# Reading a nanobody interface on a Cellulomonas response regulator

The starting design is a 125-residue nanobody set against helices and adjoining loops of a Cellulomonas response regulator transcription factor. All structures and outcomes here come from computer predictions of the interface, not from measurements.

Target sequence: APRRAQRGGWGNLELTEREHQVLVRLRSTMTTTEIAAVLFVSTNTVKTHQRSIYRKLGVAGRRDAIRVAAERGLL

Starting design: DVQLVESGGGSVQAGGSLRLSCAASGKTSSIILMGWFRQAPGKEREGVAAGFPSNGLPYYADSVKGRFTVSLDNAENTVYLQMNSLKPEDTALYYCAAVRRRGNPDYIDWDDAYWGQGTQVTVSS

Predicted complex (target, then binder):
């Protein structure tokens, strides 16, 4: 499935490649620290990407981010 | 102060295998994460594999998943990288890295890692 935003016209802030890599791992049981380990960045960098993902998807947290991303074909 | 020494690099044909080792010495009791990075000429260094000594769970970059295996020997303060089904695009200088605990055990930063000198892996087609 495409990992980029698939909709035009409204709310079409596209996820960056790094944001998509974080998003994919939000489906797993990985903690933020484990995501940082596997993406080879800092824990704070992952948190920054998470905030950006939630803003771009219009959600407040991880569970809703996964649901909305799946609905939009980003996962 | 942590020192890391890589070994096990070399030349192999595509499809071959190599096993890299990284021995840590010095103040190793504070190491919370170890991993492998690689850098090909003219490219940015990229992460390859990582593991937490505390639970032994491994993590891999997508490009090596299923082909490479990271393992840790806590008694010897050594991390290994078993590289199978090698491809020419795996050719790179491979670095070991170790991240020390920085107060909060849930915080890591690879930019604060200790690094080894690197060991060359060359895969010919």

Numbering is sequential along each chain, and residues belong to the binder unless marked as the target's. CDR3 lies along target Thr33, Ala36, Ala37 and Phe40 through Asn44, while CDR2 covers target Met30 and the helix bearing Glu34. CDR1's Leu33 meets target Ala37. From the framework, Phe37 touches target Phe40 and Asp62 pairs with target Arg25.

Each mutant is built on and compared with the working design, the best so far.

## 1. p.Ala50Val + p.Asp106Pro

Ala50 in CDR2 touches target Phe40, and the backbone of CDR3's Asp106 hydrogen-bonds to target Thr33. Is this mutant a predicted upgrade or downgrade?

A downgrade. Pro106 keeps the bond, but Val50 meets target Val38 instead, and Tyr59 loses target Glu34. The bulkier valine may displace CDR2, though proline could also contribute.

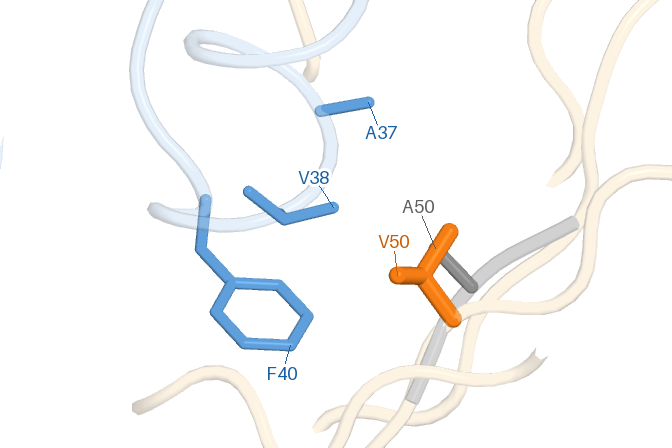
Mutation p.Ala50Val near target Ala37, Val38 and Phe40, with the old side chain gray, the new orange and the target blue. Only one of the repeated predictions is pictured each time, with dashes for its possible hydrogen bonds; only those that persist from model to model count as bonds in the text.

## 2. p.Leu57Lys + p.Trp110Phe

CDR2's Leu57 has no lasting contact. CDR3's Trp110 rests against target Ala37, Phe40 and Val41 and hydrogen-bonds to that alanine's backbone. Would this mutant hurt the modelled grip?

No, it would improve it, and it becomes the working design. Lys57 forms a salt bridge with target Glu34. Phe110 gives up target Ala37 but keeps the other two and bonds through its backbone to target Ser42. The new charge pair plausibly helps, although neither mutation is tested alone.

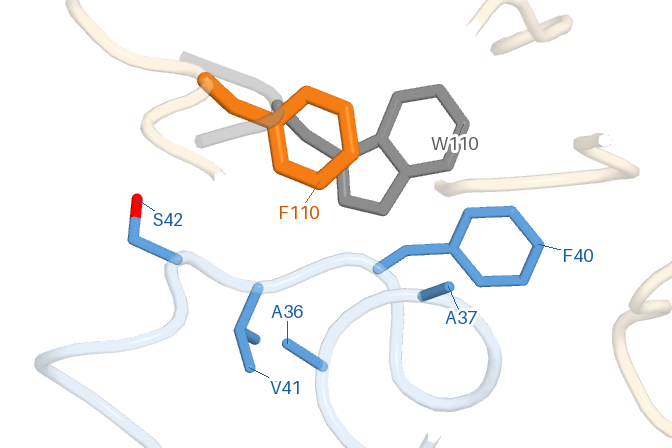
Mutation p.Trp110Phe near target Ala37, Phe40, Val41 and Ser42.

## 3. p.Tyr107Ala + p.Ile108Leu + p.Asp109Asn

In CDR3, Tyr107 contacts target Thr43 and Asn44, and Asp109 grazes target Ser42. Ile108 nestles against target Thr33, Ala36 and Ala37, its backbone bonded to target Thr43. Can I order this mutant without expecting to lose binding?

Yes, predicted binding holds steady, though the working design stays. Leu108 reproduces isoleucine's contacts, Asn109 remains marginal, and Ala107 loses target Asn44. The tyrosine ring seems dispensable.

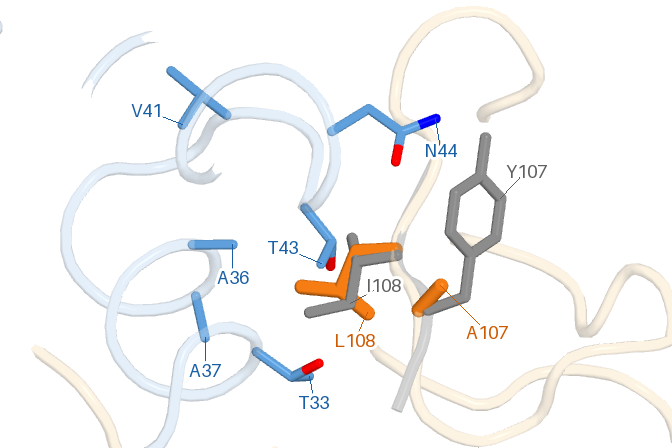
Mutations p.Ile108Leu + p.Tyr107Ala near target Thr33, Ala36, Ala37, Thr43 and Asn44.

## 4. p.Tyr107Asp + p.Phe110Trp + p.Asp111Asn

Tyr107 hydrogen-bonds to target Asn44, Phe110 lies against target Phe40 and Val41, and Asp111 has no stable contact. For computed binding, is this an upgrade or a downgrade?

An upgrade, and all three mutations are carried forward. Trp110 again bonds to target Ala37's backbone, which phenylalanine's ring cannot do. Asp107 only brushes target Thr43 and Lys47, Asn111 stays uninvolved, and Asp106 adds a backbone bond to target Thr43. The restored tryptophan may help, but its share is unknown.

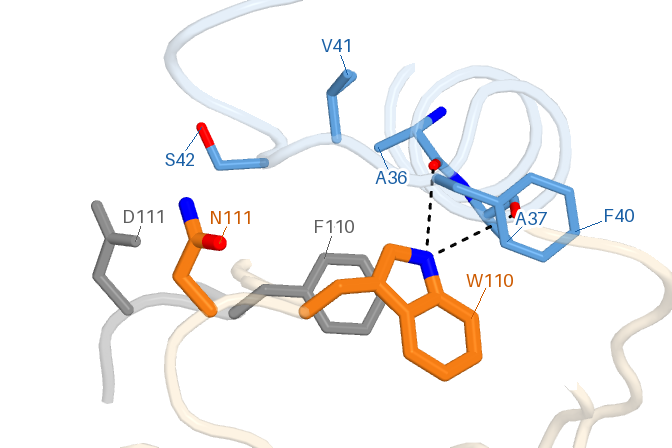
Mutations p.Phe110Trp + p.Asp111Asn with target Ala37, Phe40, Val41 and Ser42.

## 5. p.Asp109Thr + p.Trp110Met

Asp109 leans on target Ser42, while Trp110 covers target Ala37, Phe40 and Val41. Would this mutant weaken the predicted grip?

Yes, severely. No reliable binding arrangement emerges, so new contacts cannot be read. Losing tryptophan's broad ring and hydrogen-bond donor is a plausible cause, though threonine may contribute.

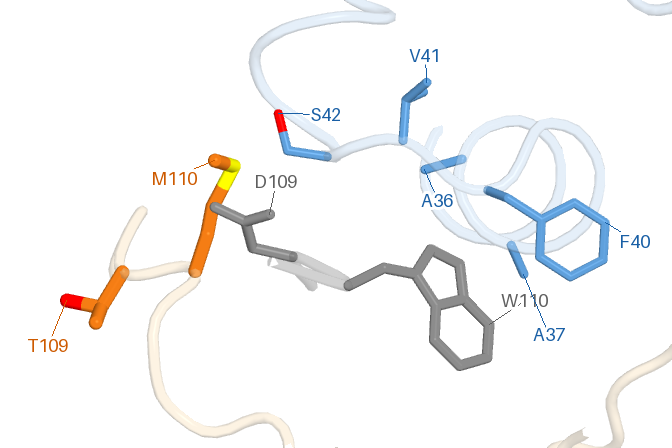
Mutations p.Trp110Met + p.Asp109Thr laid onto the earlier design's pose, near target Ala37, Phe40 and Ser42.

## 6. p.Phe52Tyr + p.Tyr59Gln

In CDR2, Phe52 lies against target Thr33, Glu34 and Ala37. Tyr59 spans target Met30, Glu34 and Val38, hydrogen-bonding to the glutamate. Can I order this mutant and expect to keep binding?

No, predicted binding drops sharply. Tyr52 only skims the helix, and Gln59 retains just target Val38. The added hydroxyl may fit poorly, while glutamine lacks the ring's broad surface.

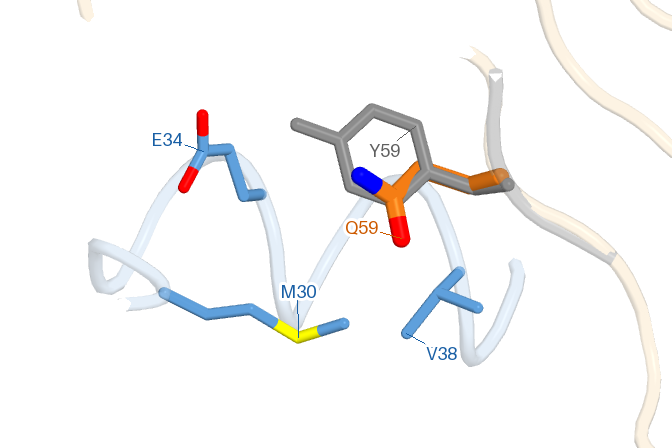
Mutation p.Tyr59Gln near target Met30, Glu34 and Val38.

## 7. p.Asp106Leu + p.Ile108Arg

Both original residues bond through their backbones to target Thr43, and both contact target Thr33. Ile108 also covers target Ala36 and Ala37. Is this a predicted upgrade or downgrade?

A large downgrade. Both positions lose their hydrogen bonds and keep only faint contact, and Lys57's salt bridge disappears. A long, charged arginine probably suits the small nonpolar patch poorly, though Leu106 may share responsibility.

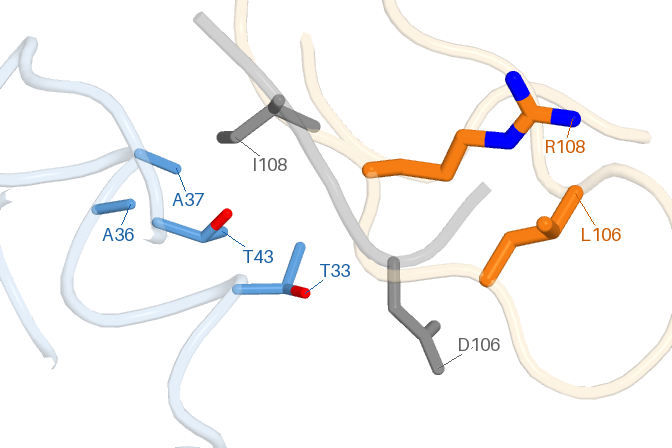
Mutations p.Ile108Arg + p.Asp106Leu near target Thr33, Ala36, Ala37 and Thr43.

## 8. p.Asp106Gln + p.Ile108Tyr + p.Trp110Ile

Asp106 and Ile108 hold target Thr33 and Thr43, while Trp110 reaches target Ala37, Phe40 and Val41. Would this mutant hurt the computed grip?

Yes, it would weaken it. Tyr108 adds hydrogen bonds to the target backbone, and Asp107 pairs with target Lys47. However, Gln106 loses target Thr43, and Ile110 loses target Ala37 and Phe40. The new polar contacts apparently cannot offset these losses.

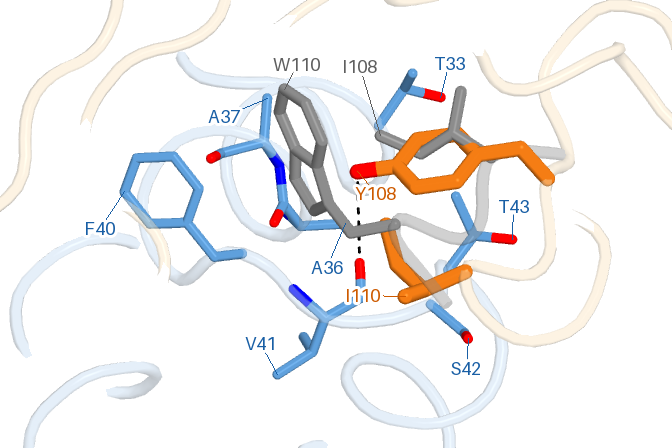
Mutations p.Ile108Tyr + p.Trp110Ile near target Ala36, Ala37, Phe40, Val41 and Thr43.

## 9. p.Ala50Val + p.Lys57Asp

Ala50 now lightly touches target Ala37 and Phe40, and Lys57 pairs with target Glu34. Can I order this mutant without a predicted loss?

No, modelled binding falls steeply. Val50 meets target Phe40, but Asp57 finds no partner, and Tyr59 loses target Met30 and its bond to target Glu34. Charge repulsion is a likely factor, although valine also accompanied the loss of that bond in mutant 1.

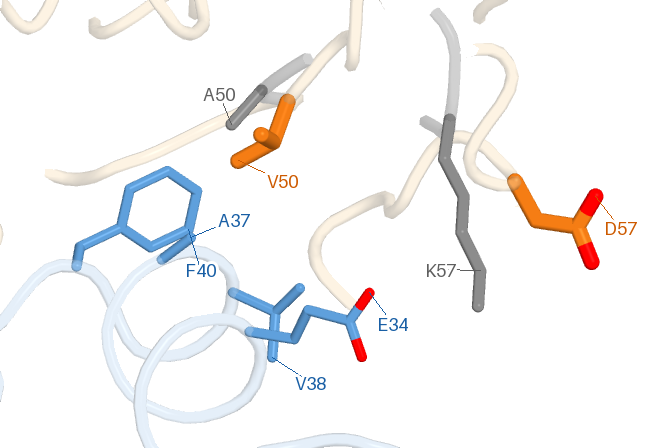
Mutations p.Ala50Val + p.Lys57Asp near target Glu34, Ala37, Val38 and Phe40.

## 10. p.Phe52Tyr + p.Asp106Glu + p.Asp107Glu

Phe52 sits against the target's Glu34 helix, Asp106 bonds to target Thr33 and Thr43, and Asp107 brushes target Thr43 and Lys47. Does the model see an upgrade or a downgrade?

A large downgrade. All three replacements make only glancing contact, and Trp110 loses its hydrogen bond. Tyr52 has now loosened twice, suggesting an unwelcome hydroxyl, though it never appears alone.

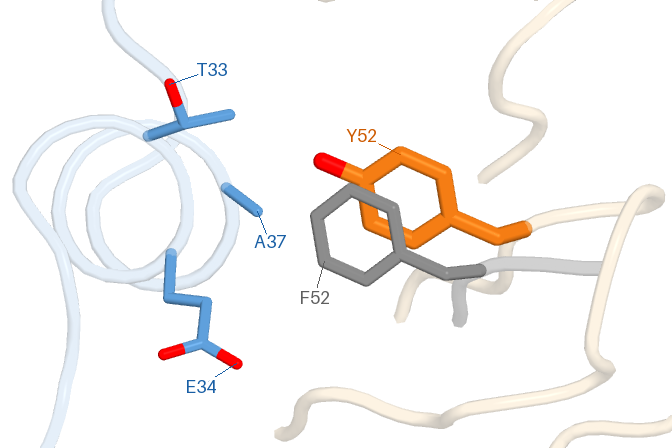
Mutation p.Phe52Tyr near target Thr33, Glu34 and Ala37.

## 11. p.Lys57Gly + p.Tyr59Arg + p.Asp106Lys

Lys57 and Tyr59 both engage target Glu34, while Asp106 bonds to target Thr33 and Thr43. Would this mutant harm predicted binding?

Yes, greatly, and the model cannot place it with confidence. Replacing both of the glutamate's polar partners may be too much, even with a positive arginine available. Lys106's effect cannot be separated out.

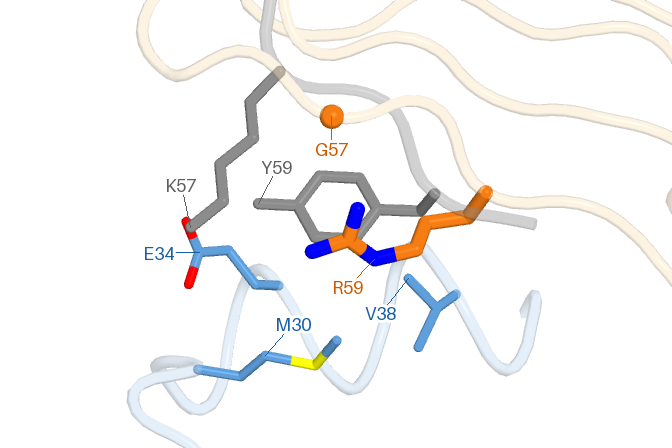
Mutations p.Tyr59Arg + p.Lys57Gly near target Met30, Glu34 and Val38.

## 12. p.Leu33Phe + p.Asp109Glu

Leu33 touches target Ala37, and Asp109 touches target Ser42. Can I order this mutant expecting binding to survive?

No, computed binding drops substantially. Phe33 keeps its contact, but Glu109 only grazes target Ser42 and Asn44. Trp110's bond moves from target Ala37 to target Val41, and Asp106 loses target Thr43. The larger side chains may push CDR3 out of place.

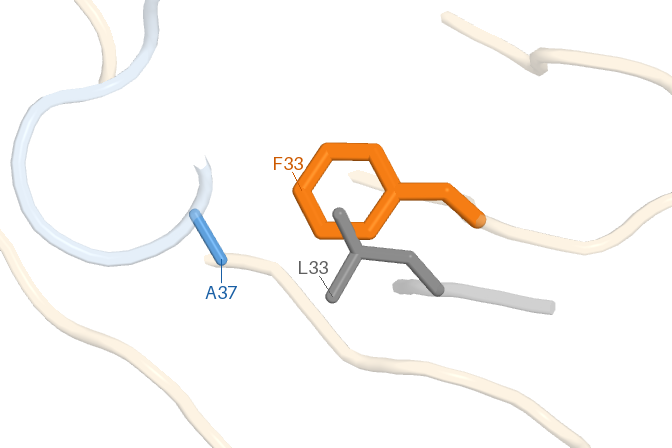
Mutation p.Leu33Phe beside target Ala37.

## 13. p.Leu33Met

Leu33's only steady partner is target Ala37. Is methionine a predicted upgrade or downgrade?

A downgrade. Met33 keeps that contact, but Tyr59 loses target Met30, Ile108 loses target Ala36, and Asp109 loses target Ser42. Leucine's particular shape may support the neighboring loops.

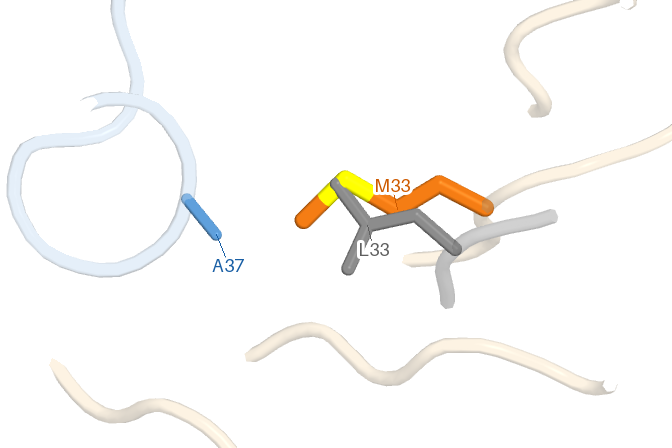
Mutation p.Leu33Met beside target Ala37.

## 14. p.Ala50Trp + p.Asp106Thr + p.Trp110Met

Ala50 skims target Ala37 and Phe40, which Trp110 also contacts, and Asp106 bonds to target Thr33 and Thr43. Would this mutant loosen the modelled grip?

Yes, considerably. Trp50 reaches target Ala37 and Val38, while Leu33 and Phe52 lose that alanine and Lys57's salt bridge breaks, suggesting crowding. Thr106 keeps only target Thr33, and Met110 stays in contact but lacks the bond to target Ala37.

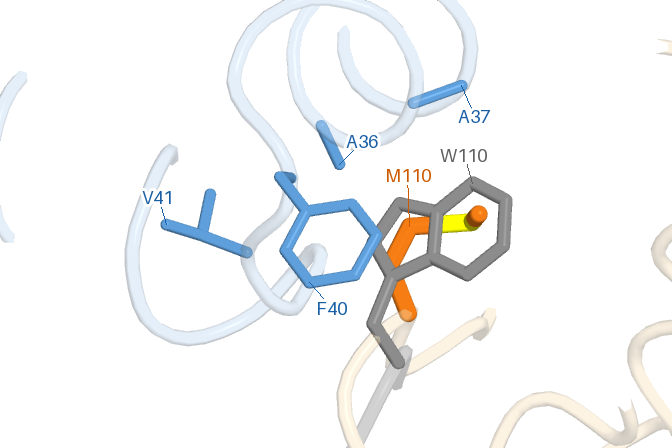
Mutation p.Trp110Met near target Ala36, Ala37, Phe40 and Val41.

## 15. p.Ile32Lys

CDR1's Ile32 makes no sustained target contact. Can I order this mutant without an expected loss of binding?

Yes, predicted binding is about level, and the working design stays. Lys32 just brushes target Thr33, while Asp107 replaces Asp106 in bonding to target Thr43. This position seems peripheral.

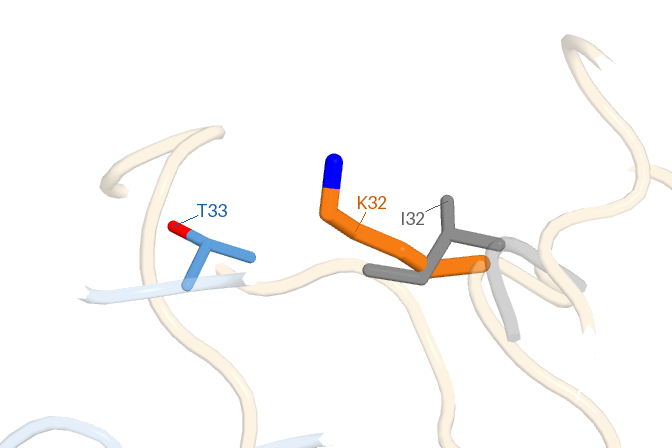
Mutation p.Ile32Lys beside target Thr33.

## 16. p.Ala113Pro

CDR3's Ala113 has no lasting target contact. Is proline a computed upgrade or downgrade?

An upgrade, and it joins the working design. Pro113 gains no partner, so contacts do not explain the result. Its ring might stiffen CDR3 in a useful shape.

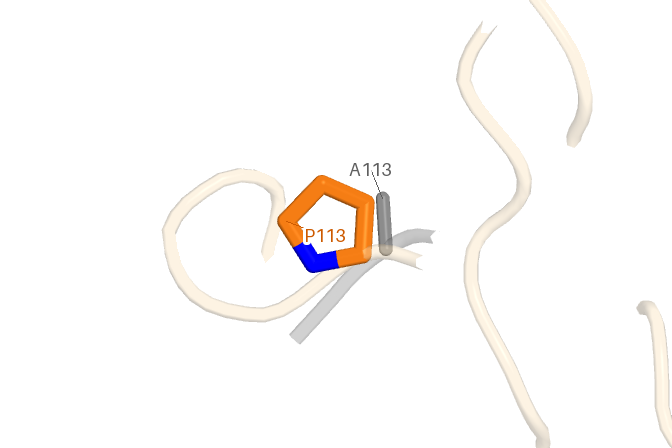
Mutation p.Ala113Pro, with no target residue close enough to draw.

## 17. p.Phe52Leu + p.Asp106Asn + p.Trp110Phe

Phe52 touches target Thr33 and Ala37, and Asp106 bonds to target Thr33 and Thr43. Trp110 bonds to target Ala37 and covers target Phe40 and Val41. Would this mutant hurt the predicted grip?

Yes, badly, leaving no dependable model of the complex. Phe110 was tolerated in mutant 2, so Leu52, Asn106 or the combination is the likelier cause.

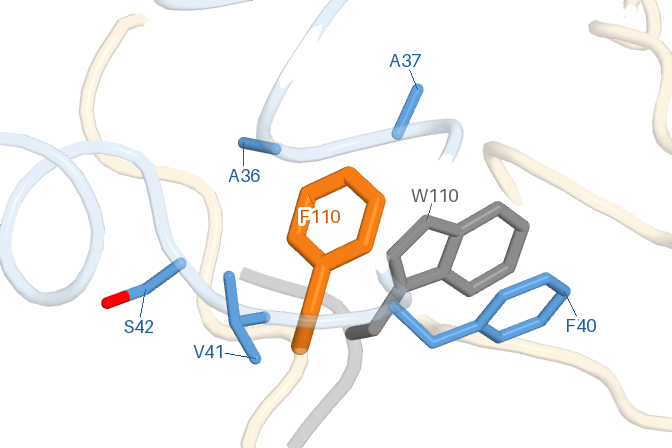
Mutation p.Trp110Phe near target Ala37, Phe40, Val41 and Ser42.

## What this target wants

The best design is mutant 16, which differs from the start by p.Leu57Lys + p.Tyr107Asp + p.Asp111Asn + p.Ala113Pro. Its interface is modelled confidently, and its predicted binding is far better than the starting design's.

Final design: DVQLVESGGGSVQAGGSLRLSCAASGKTSSIILMGWFRQAPGKEREGVAAGFPSNGKPYYADSVKGRFTVSLDNAENTVYLQMNSLKPEDTALYYCAAVRRRGNPDDIDWNDPYWGQGTQVTVSS

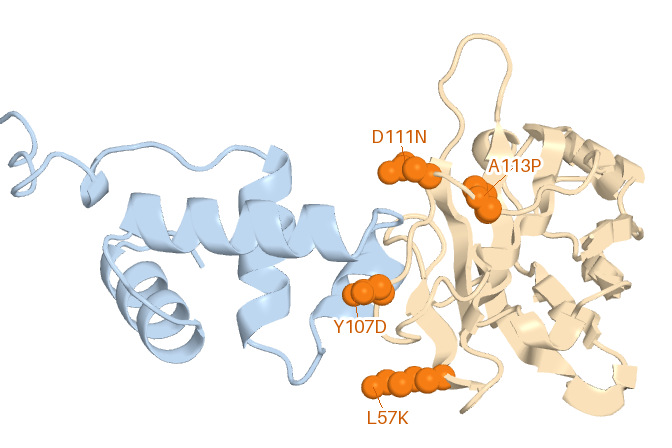
The final complex, with the target pale blue, the binder pale orange and side chains that differ from the start as orange spheres.

In CDR3, the predictions favor isoleucine or leucine at 108, against target Thr33, Ala36 and Ala37. They favor tryptophan at 110, covering target Phe40 and Val41 and bonding to target Ala37, although phenylalanine can serve. Asp106 and Ile108 supply backbone bonds to target Thr43, and Pro113 helps without direct contact.

Around the target's Glu34 helix, they favor positive Lys57, aromatic Phe52 and Tyr59, a small Ala50 and Leu33. Framework Phe37 and Asp62 keep their contacts but are untested. Positions 32 and 107 appear more forgiving.

The predictions argue against added bulk at 50, methionine or phenylalanine at 33, negative charge at 57, arginine at 108, nonaromatic residues at 110, and replacing Phe52, Tyr59 or Asp106. Most of these warnings come from combined mutations, so individual blame remains uncertain.